# Side-chain choices in a minibinder against MinC

The target is the probable septum site-determining protein MinC from Pseudomonadota, a member of a family that helps position bacterial cell division.

Target sequence: MMVYIMNAFDIKSTKMDVLSISLHTSDLFDLEDVLVKLGKKFQESGVVPFVLDVQEFDYPESLDLAALVSLFSRHGMQILGLKHSNERWAAAAMKYHLLFCLSHSENVKELGQVEVQKTEDGQKARKTVLITSPVRTGQQVYAEDGDLIVTGAVSQGAELIADGNIHIYAPMRGRALAGAKGDTSARIFIHSMQAELVSVAGIYRNFEQDLPNHLHKQPVQILLQDNRLVISAIGSE

The starting binder has 73 residues: SKDEEILVRHFRLFVDLHLNFGRDPRTESQLKEKMKEFKKKFSDEEILEIAKENFSGEEFRIIENFLYELVFN

The site on MinC is mostly helical. One stretch presents Leu28, Phe29 and Val36 among the acidic Asp27, Asp30, Glu32 and Asp33. Another runs from Glu61 past Asp64, Ala66 and Ala67 to Arg74. The binder faces them with its first two helices.

All structures and changes in binding described here come from computation, not measurement. Each candidate is made from the baseline, the best design so far, and compared with it.

## 1. H10Y/N20K/R26M

Binder His10 rests against target Phe29, and Asn20 grazes target Ser70. Binder Arg26 forms a salt bridge with target Asp64 and hydrogen bonds to the backbone of Glu61 and Leu63.

Predicted affinity rises, and all three edits enter the baseline. Tyr10 keeps the Phe29 contact and adds a hydrogen bond to target Asp33, while Lys20 and Met26 touch MinC only lightly. The tyrosine hydroxyl may outweigh the lost arginine bonds, but no edit is isolated.

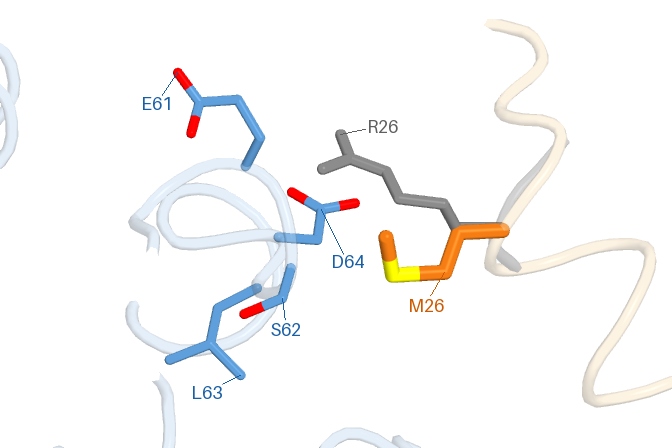
R26M, with the old side chain gray, the new one orange, and target Glu61, Ser62, Leu63 and Asp64 blue. Each close-up shows one of several predicted models, with close polar atoms joined by dashes; the text goes by what most predictions agree on, which may be fewer bonds.

## 2. R12Y/L13Y

Binder Arg12 only brushes target Arg74, whereas Leu13 nestles among target Leu28, Phe29, Glu32, Leu71 and Arg74.

This candidate is expected to be a much weaker binder and is dropped. It cannot be placed reliably on MinC. Tyrosine may be too bulky and polar for the space leucine fills, although R12Y could contribute.

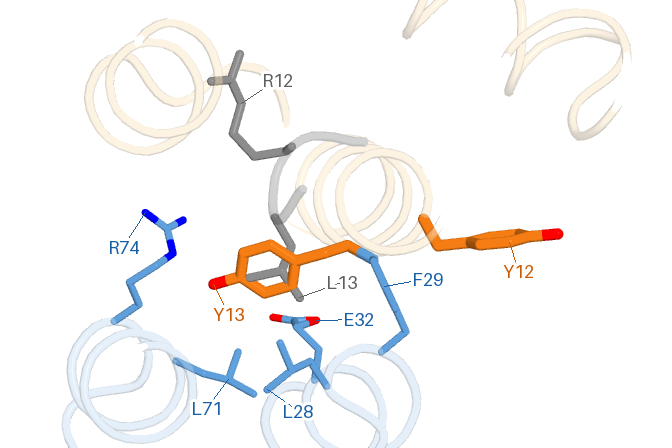
L13Y and R12Y beside target Leu28, Phe29, Glu32, Leu71 and Arg74.

## 3. L13I/F14I/D24N

Binder Leu13 occupies that same pocket, and Phe14 leans on target Phe29. In the binder's loop, Asp24 lies near the like-charged target Asp64.

The set is predicted to be strongly deleterious, so the baseline stands. No dependable complex emerges. Two β-branched isoleucines may fit the helix and its packing poorly, overwhelming any relief of charge repulsion.

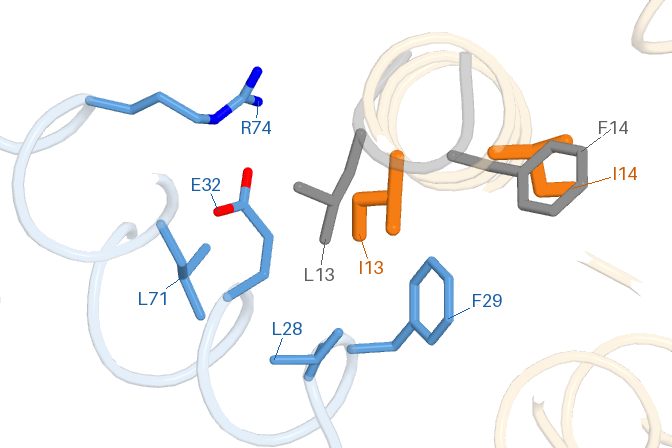
L13I and F14I overlaid on the baseline pose, near target Leu28, Phe29 and Leu71.

## 4. R9K/R12M/F14V

Binder Arg9 lies along target Glu32 and Val36 and pairs with Asp33. Binder Arg12 skims target Arg74, and Phe14 meets target Phe29.

Predicted affinity falls sharply, and the edits are discarded. With the binding geometry uncertain, contacts cannot explain the loss, though shorter side chains at positions 9 and 14 could loosen the packing.

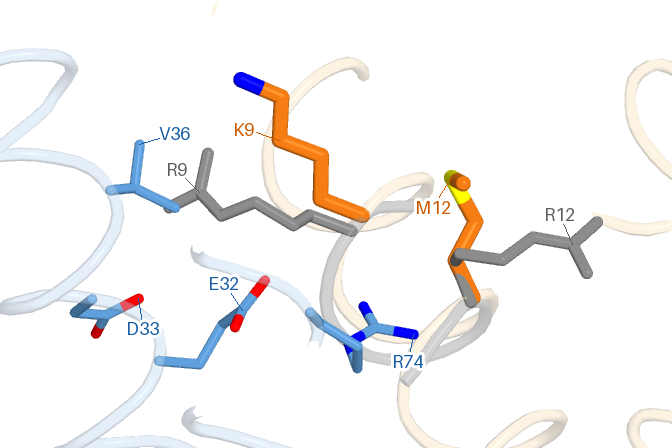
R9K and R12M overlaid on the baseline pose, with target Glu32, Asp33, Val36 and Arg74.

## 5. I6T/F21M

In the binder's first helix, Ile6 has no lasting contact with MinC, while Phe21 covers target Ala66 and Ser70.

The pair is predicted to be beneficial and is carried forward. Met21 lies against target Ala66 and Ala67, Thr6 makes no steady contact, and binder Phe14 loses its contact with target Phe29. Flexible methionine may follow the alanine surface better than a rigid ring, but an indirect effect of I6T remains possible.

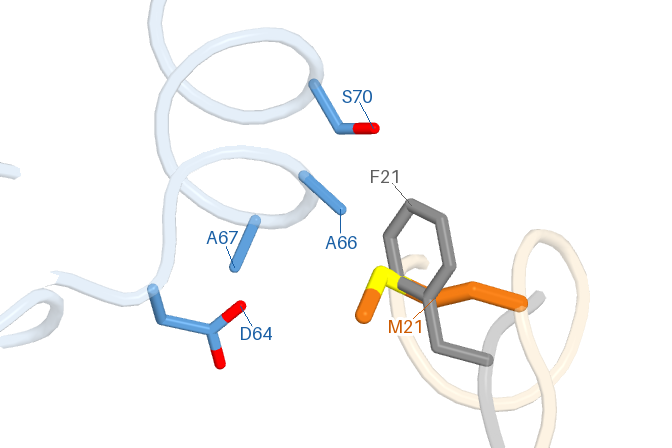
F21M beside target Asp64, Ala66, Ala67 and Ser70.

## 6. Y10W/M26N/K34L

Binder Tyr10 engages target Phe29 and Asp33. In this baseline, Met26 sits against target Leu63 and Asp64, and Lys34 touches target Phe29 while forming salt bridges with Asp27 and Asp30.

A much weaker binder is expected, and nothing is kept. The new contacts cannot be trusted, but leucine has no charge to pair with the aspartates, which is one plausible cost among three changes.

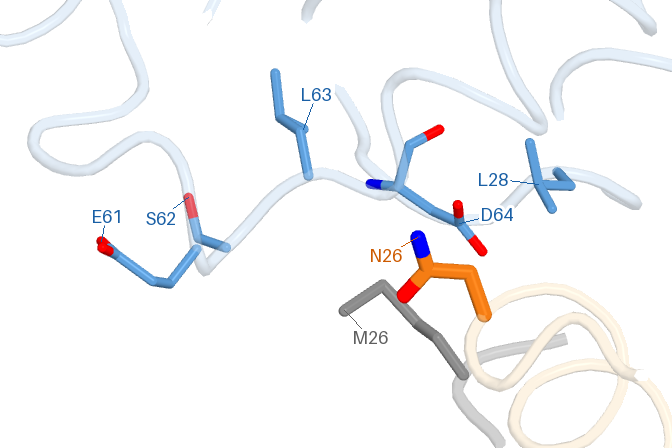
M26N overlaid on the baseline pose, near target Leu28 and Glu61 to Asp64.

## 7. T27V

Thr27, in the binder's second helix, contacts target Phe29.

The candidate is expected to be a stronger binder and becomes the baseline. Val27 retains that contact, and binder Gln30 gains packing against target Leu28. Replacing a hydroxyl with a methyl preserves the shape while probably giving the aromatic ring a better nonpolar neighbor.

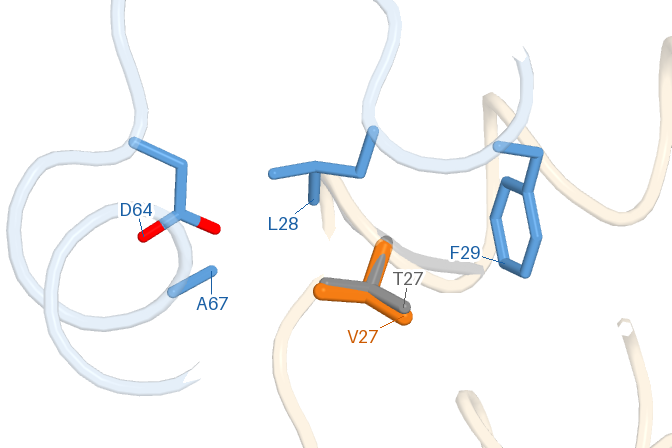
T27V with target Leu28, Phe29, Asp64 and Ala67.

## 8. R9K

Binder Arg9 combines a salt bridge to target Asp33 with packing along Glu32 and Val36.

Predicted affinity falls, so arginine stays. Lys9 preserves the salt bridge and the Glu32 contact but loses Val36. Charge alone therefore seems insufficient: arginine's longer reach and broad guanidinium group probably matter too.

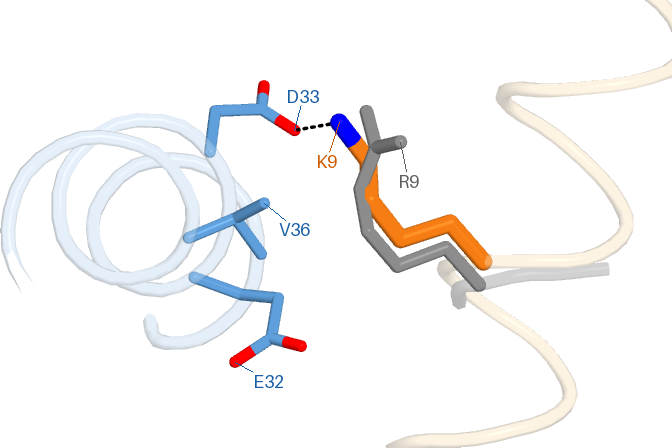
R9K facing target Glu32, Asp33 and Val36.

## 9. Q30R

Binder Gln30 hydrogen bonds to the backbone of target Ser26 and Leu28 and fits against Asp27, Leu28 and Phe29.

This single edit is predicted to be strongly deleterious and is rejected. Arg30 still touches Asp27 and Phe29, but the backbone bonds and Leu28 packing disappear. A glutamine amide both donates and accepts hydrogen bonds, a match that the longer, donor-only arginine apparently cannot reproduce, even beside acidic residues.

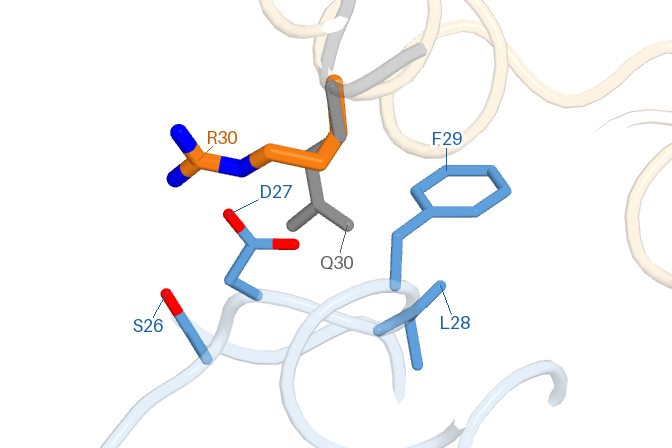
Q30R beside target Ser26, Asp27, Leu28 and Phe29.

## 10. R12E/M26A/V27A

Binder Arg12 lies at the edge of target Arg74, Met26 covers target Leu63 and Asp64, and Val27 adjoins target Phe29.

Predicted affinity falls steeply, leaving the baseline unchanged. Glu12 forms no salt bridge with Arg74, Ala26 retains only Asp64, and Ala27 makes just glancing contacts. The alanines probably leave the interface underfilled, though the three effects cannot be separated.

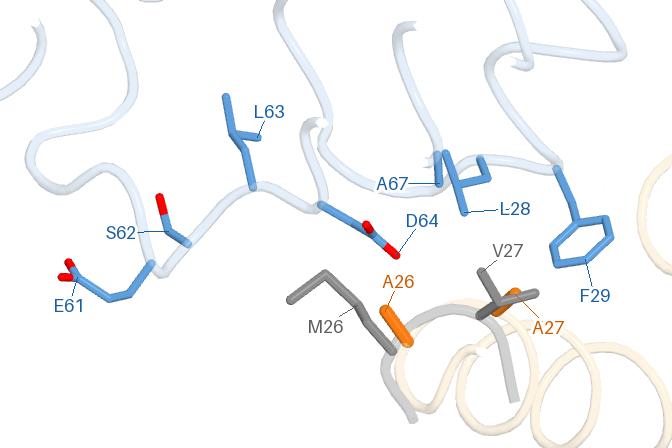
M26A and V27A near target Leu28, Phe29, Leu63 and Asp64.

## 11. R9K/D16A/L31Y

Binder Arg9 and Asp16 form salt bridges with target Asp33 and Arg74, respectively. Binder Leu31 presses against target Phe29.

The combination is predicted to be highly deleterious and is set aside. It yields no reliable bound arrangement. R9K is unfavorable alone, and removing Arg74's partner or crowding Phe29 with tyrosine may deepen the loss.

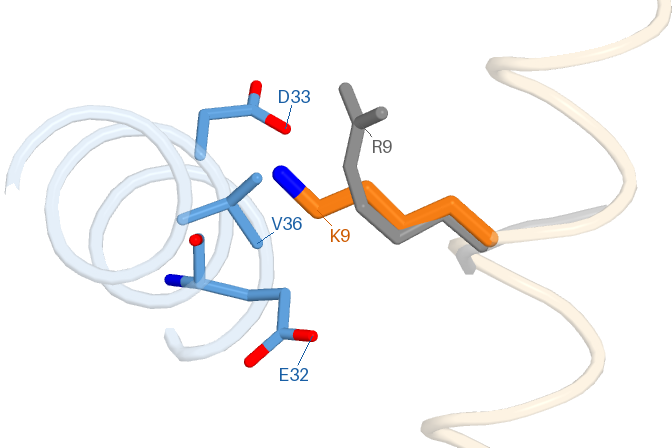
R9K overlaid on the baseline pose, with target Glu32, Asp33 and Val36.

## 12. R9Q/Q30R/K34M

Binder Arg9 pairs with target Asp33, Gln30 bonds to the target backbone, and Lys34 bridges target Asp27 and Asp30.

This candidate is expected to be a far weaker binder and is not retained. Its placement is unresolved. Q30R already carries a large predicted penalty alone, and neutralizing positions 9 and 34 plausibly adds to it.

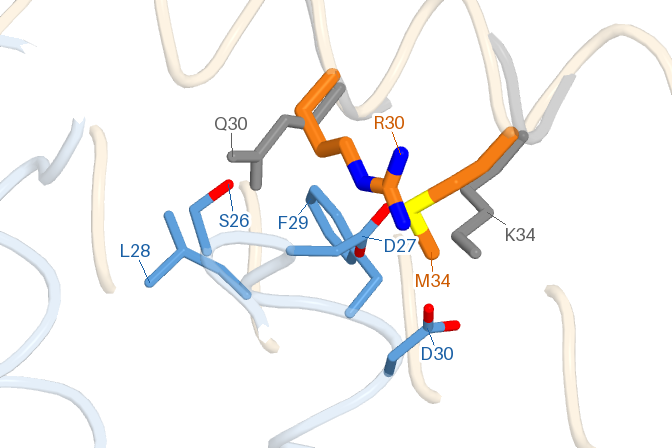
Q30R and K34M overlaid on the baseline pose, along target Ser26 to Asp30.

## 13. R9Q/M21Y

Binder Arg9 spans target Glu32, Asp33 and Val36, while Met21 lies over target Ala66 and Ala67.

A large fall in affinity is predicted, and the baseline holds. Gln9 keeps the packing but trades the salt bridge for a hydrogen bond. Tyr21 loses Ala67 while hydrogen bonding to target Ser70 and the Ala66 backbone. Binder Lys20 also bonds to Ser70, and Gln30 loses its packing against target Leu28. The added hydrogen bonds apparently do not repay the lost charge pairing and nonpolar fit.

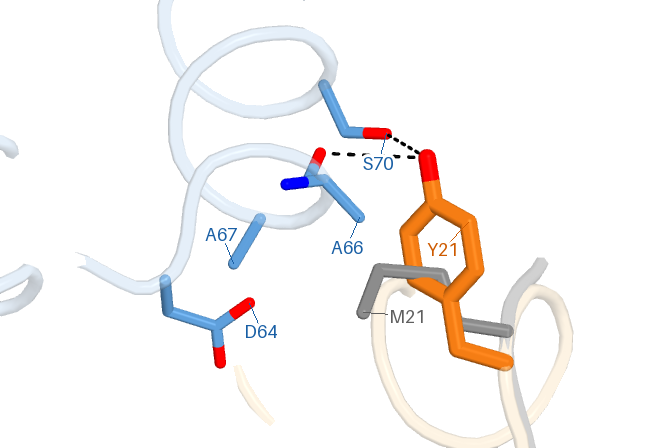
M21Y with target Asp64, Ala66, Ala67 and Ser70.

## 14. R9N/Y10E/K34Q

Binder Arg9 and Tyr10 both bond to target Asp33, and Lys34 pairs with target Asp27 and Asp30.

These edits are predicted to be severely deleterious, and none is adopted. There is no trustworthy complex to inspect, but removing two positive charges and adding a negative one probably suits this acidic surface badly.

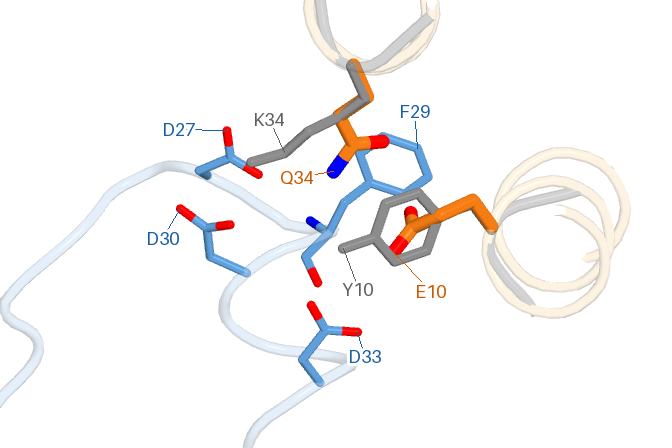
Y10E and K34Q overlaid on the baseline pose, near target Asp27, Phe29, Asp30 and Asp33.

## 15. Y10W/K20Y/D24H

Binder Tyr10 contacts target Phe29 and Asp33, Lys20 just reaches target Ser70, and Asp24 sits close to target Asp64.

Predicted affinity falls substantially, and the edits are left behind. Trp10 keeps tyrosine's contacts and adds a hydrogen bond to the Phe29 backbone, Tyr20 rests on Ser70, and His24 hydrogen bonds to Asp64. Binder Lys34 loses its packing against Phe29, but these mostly favorable-looking contacts do not explain so large a drop.

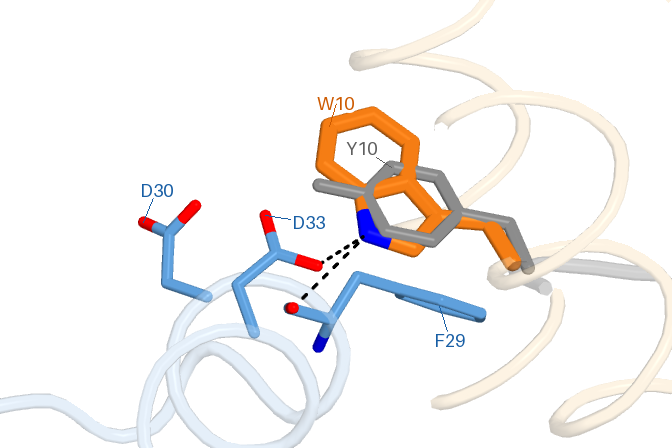
Y10W beside target Phe29, Asp30 and Asp33.

## The resulting design

Candidate 7 is the best overall. It carries I6T/H10Y/N20K/F21M/R26M/T27V, has a confidently modelled interface, and is expected to be a much stronger binder than the start.

Final sequence: SKDEETLVRYFRLFVDLHLKMGRDPMVESQLKEKMKEFKKKFSDEEILEIAKENFSGEEFRIIENFLYELVFN

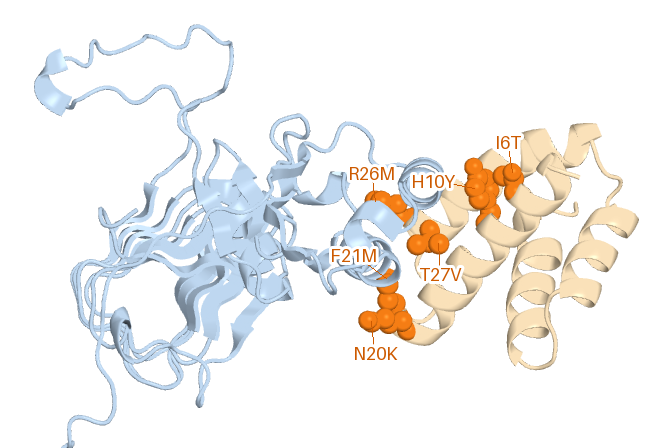
The final complex, with the target pale blue, the binder pale orange, and side chains that differ from the start as orange spheres.

## What MinC wants from a binder

The predictions favor close nonpolar packing around target Phe29, supplied by binder Tyr10, Leu13, Val27 and Leu31, with Gln30 bonding to the adjacent target backbone. Complementary charges border this core: binder Arg9 meets target Asp33, Lys34 meets target Asp27 and Asp30, and Asp16 meets target Arg74. Flexible methionines at binder positions 21 and 26 cover the target surface between Leu63 and Ala67.

Single edits give the clearest support to arginine at binder position 9, valine at 27 and glutamine at 30. The other preferences rest on combined edits. With that caution, the predictions disfavor reshaping Leu13, shrinking positions 26 and 27, placing a ring at 21, and removing positive charge opposite the acidic patch. Extra hydrogen bonds alone do not ensure higher predicted affinity.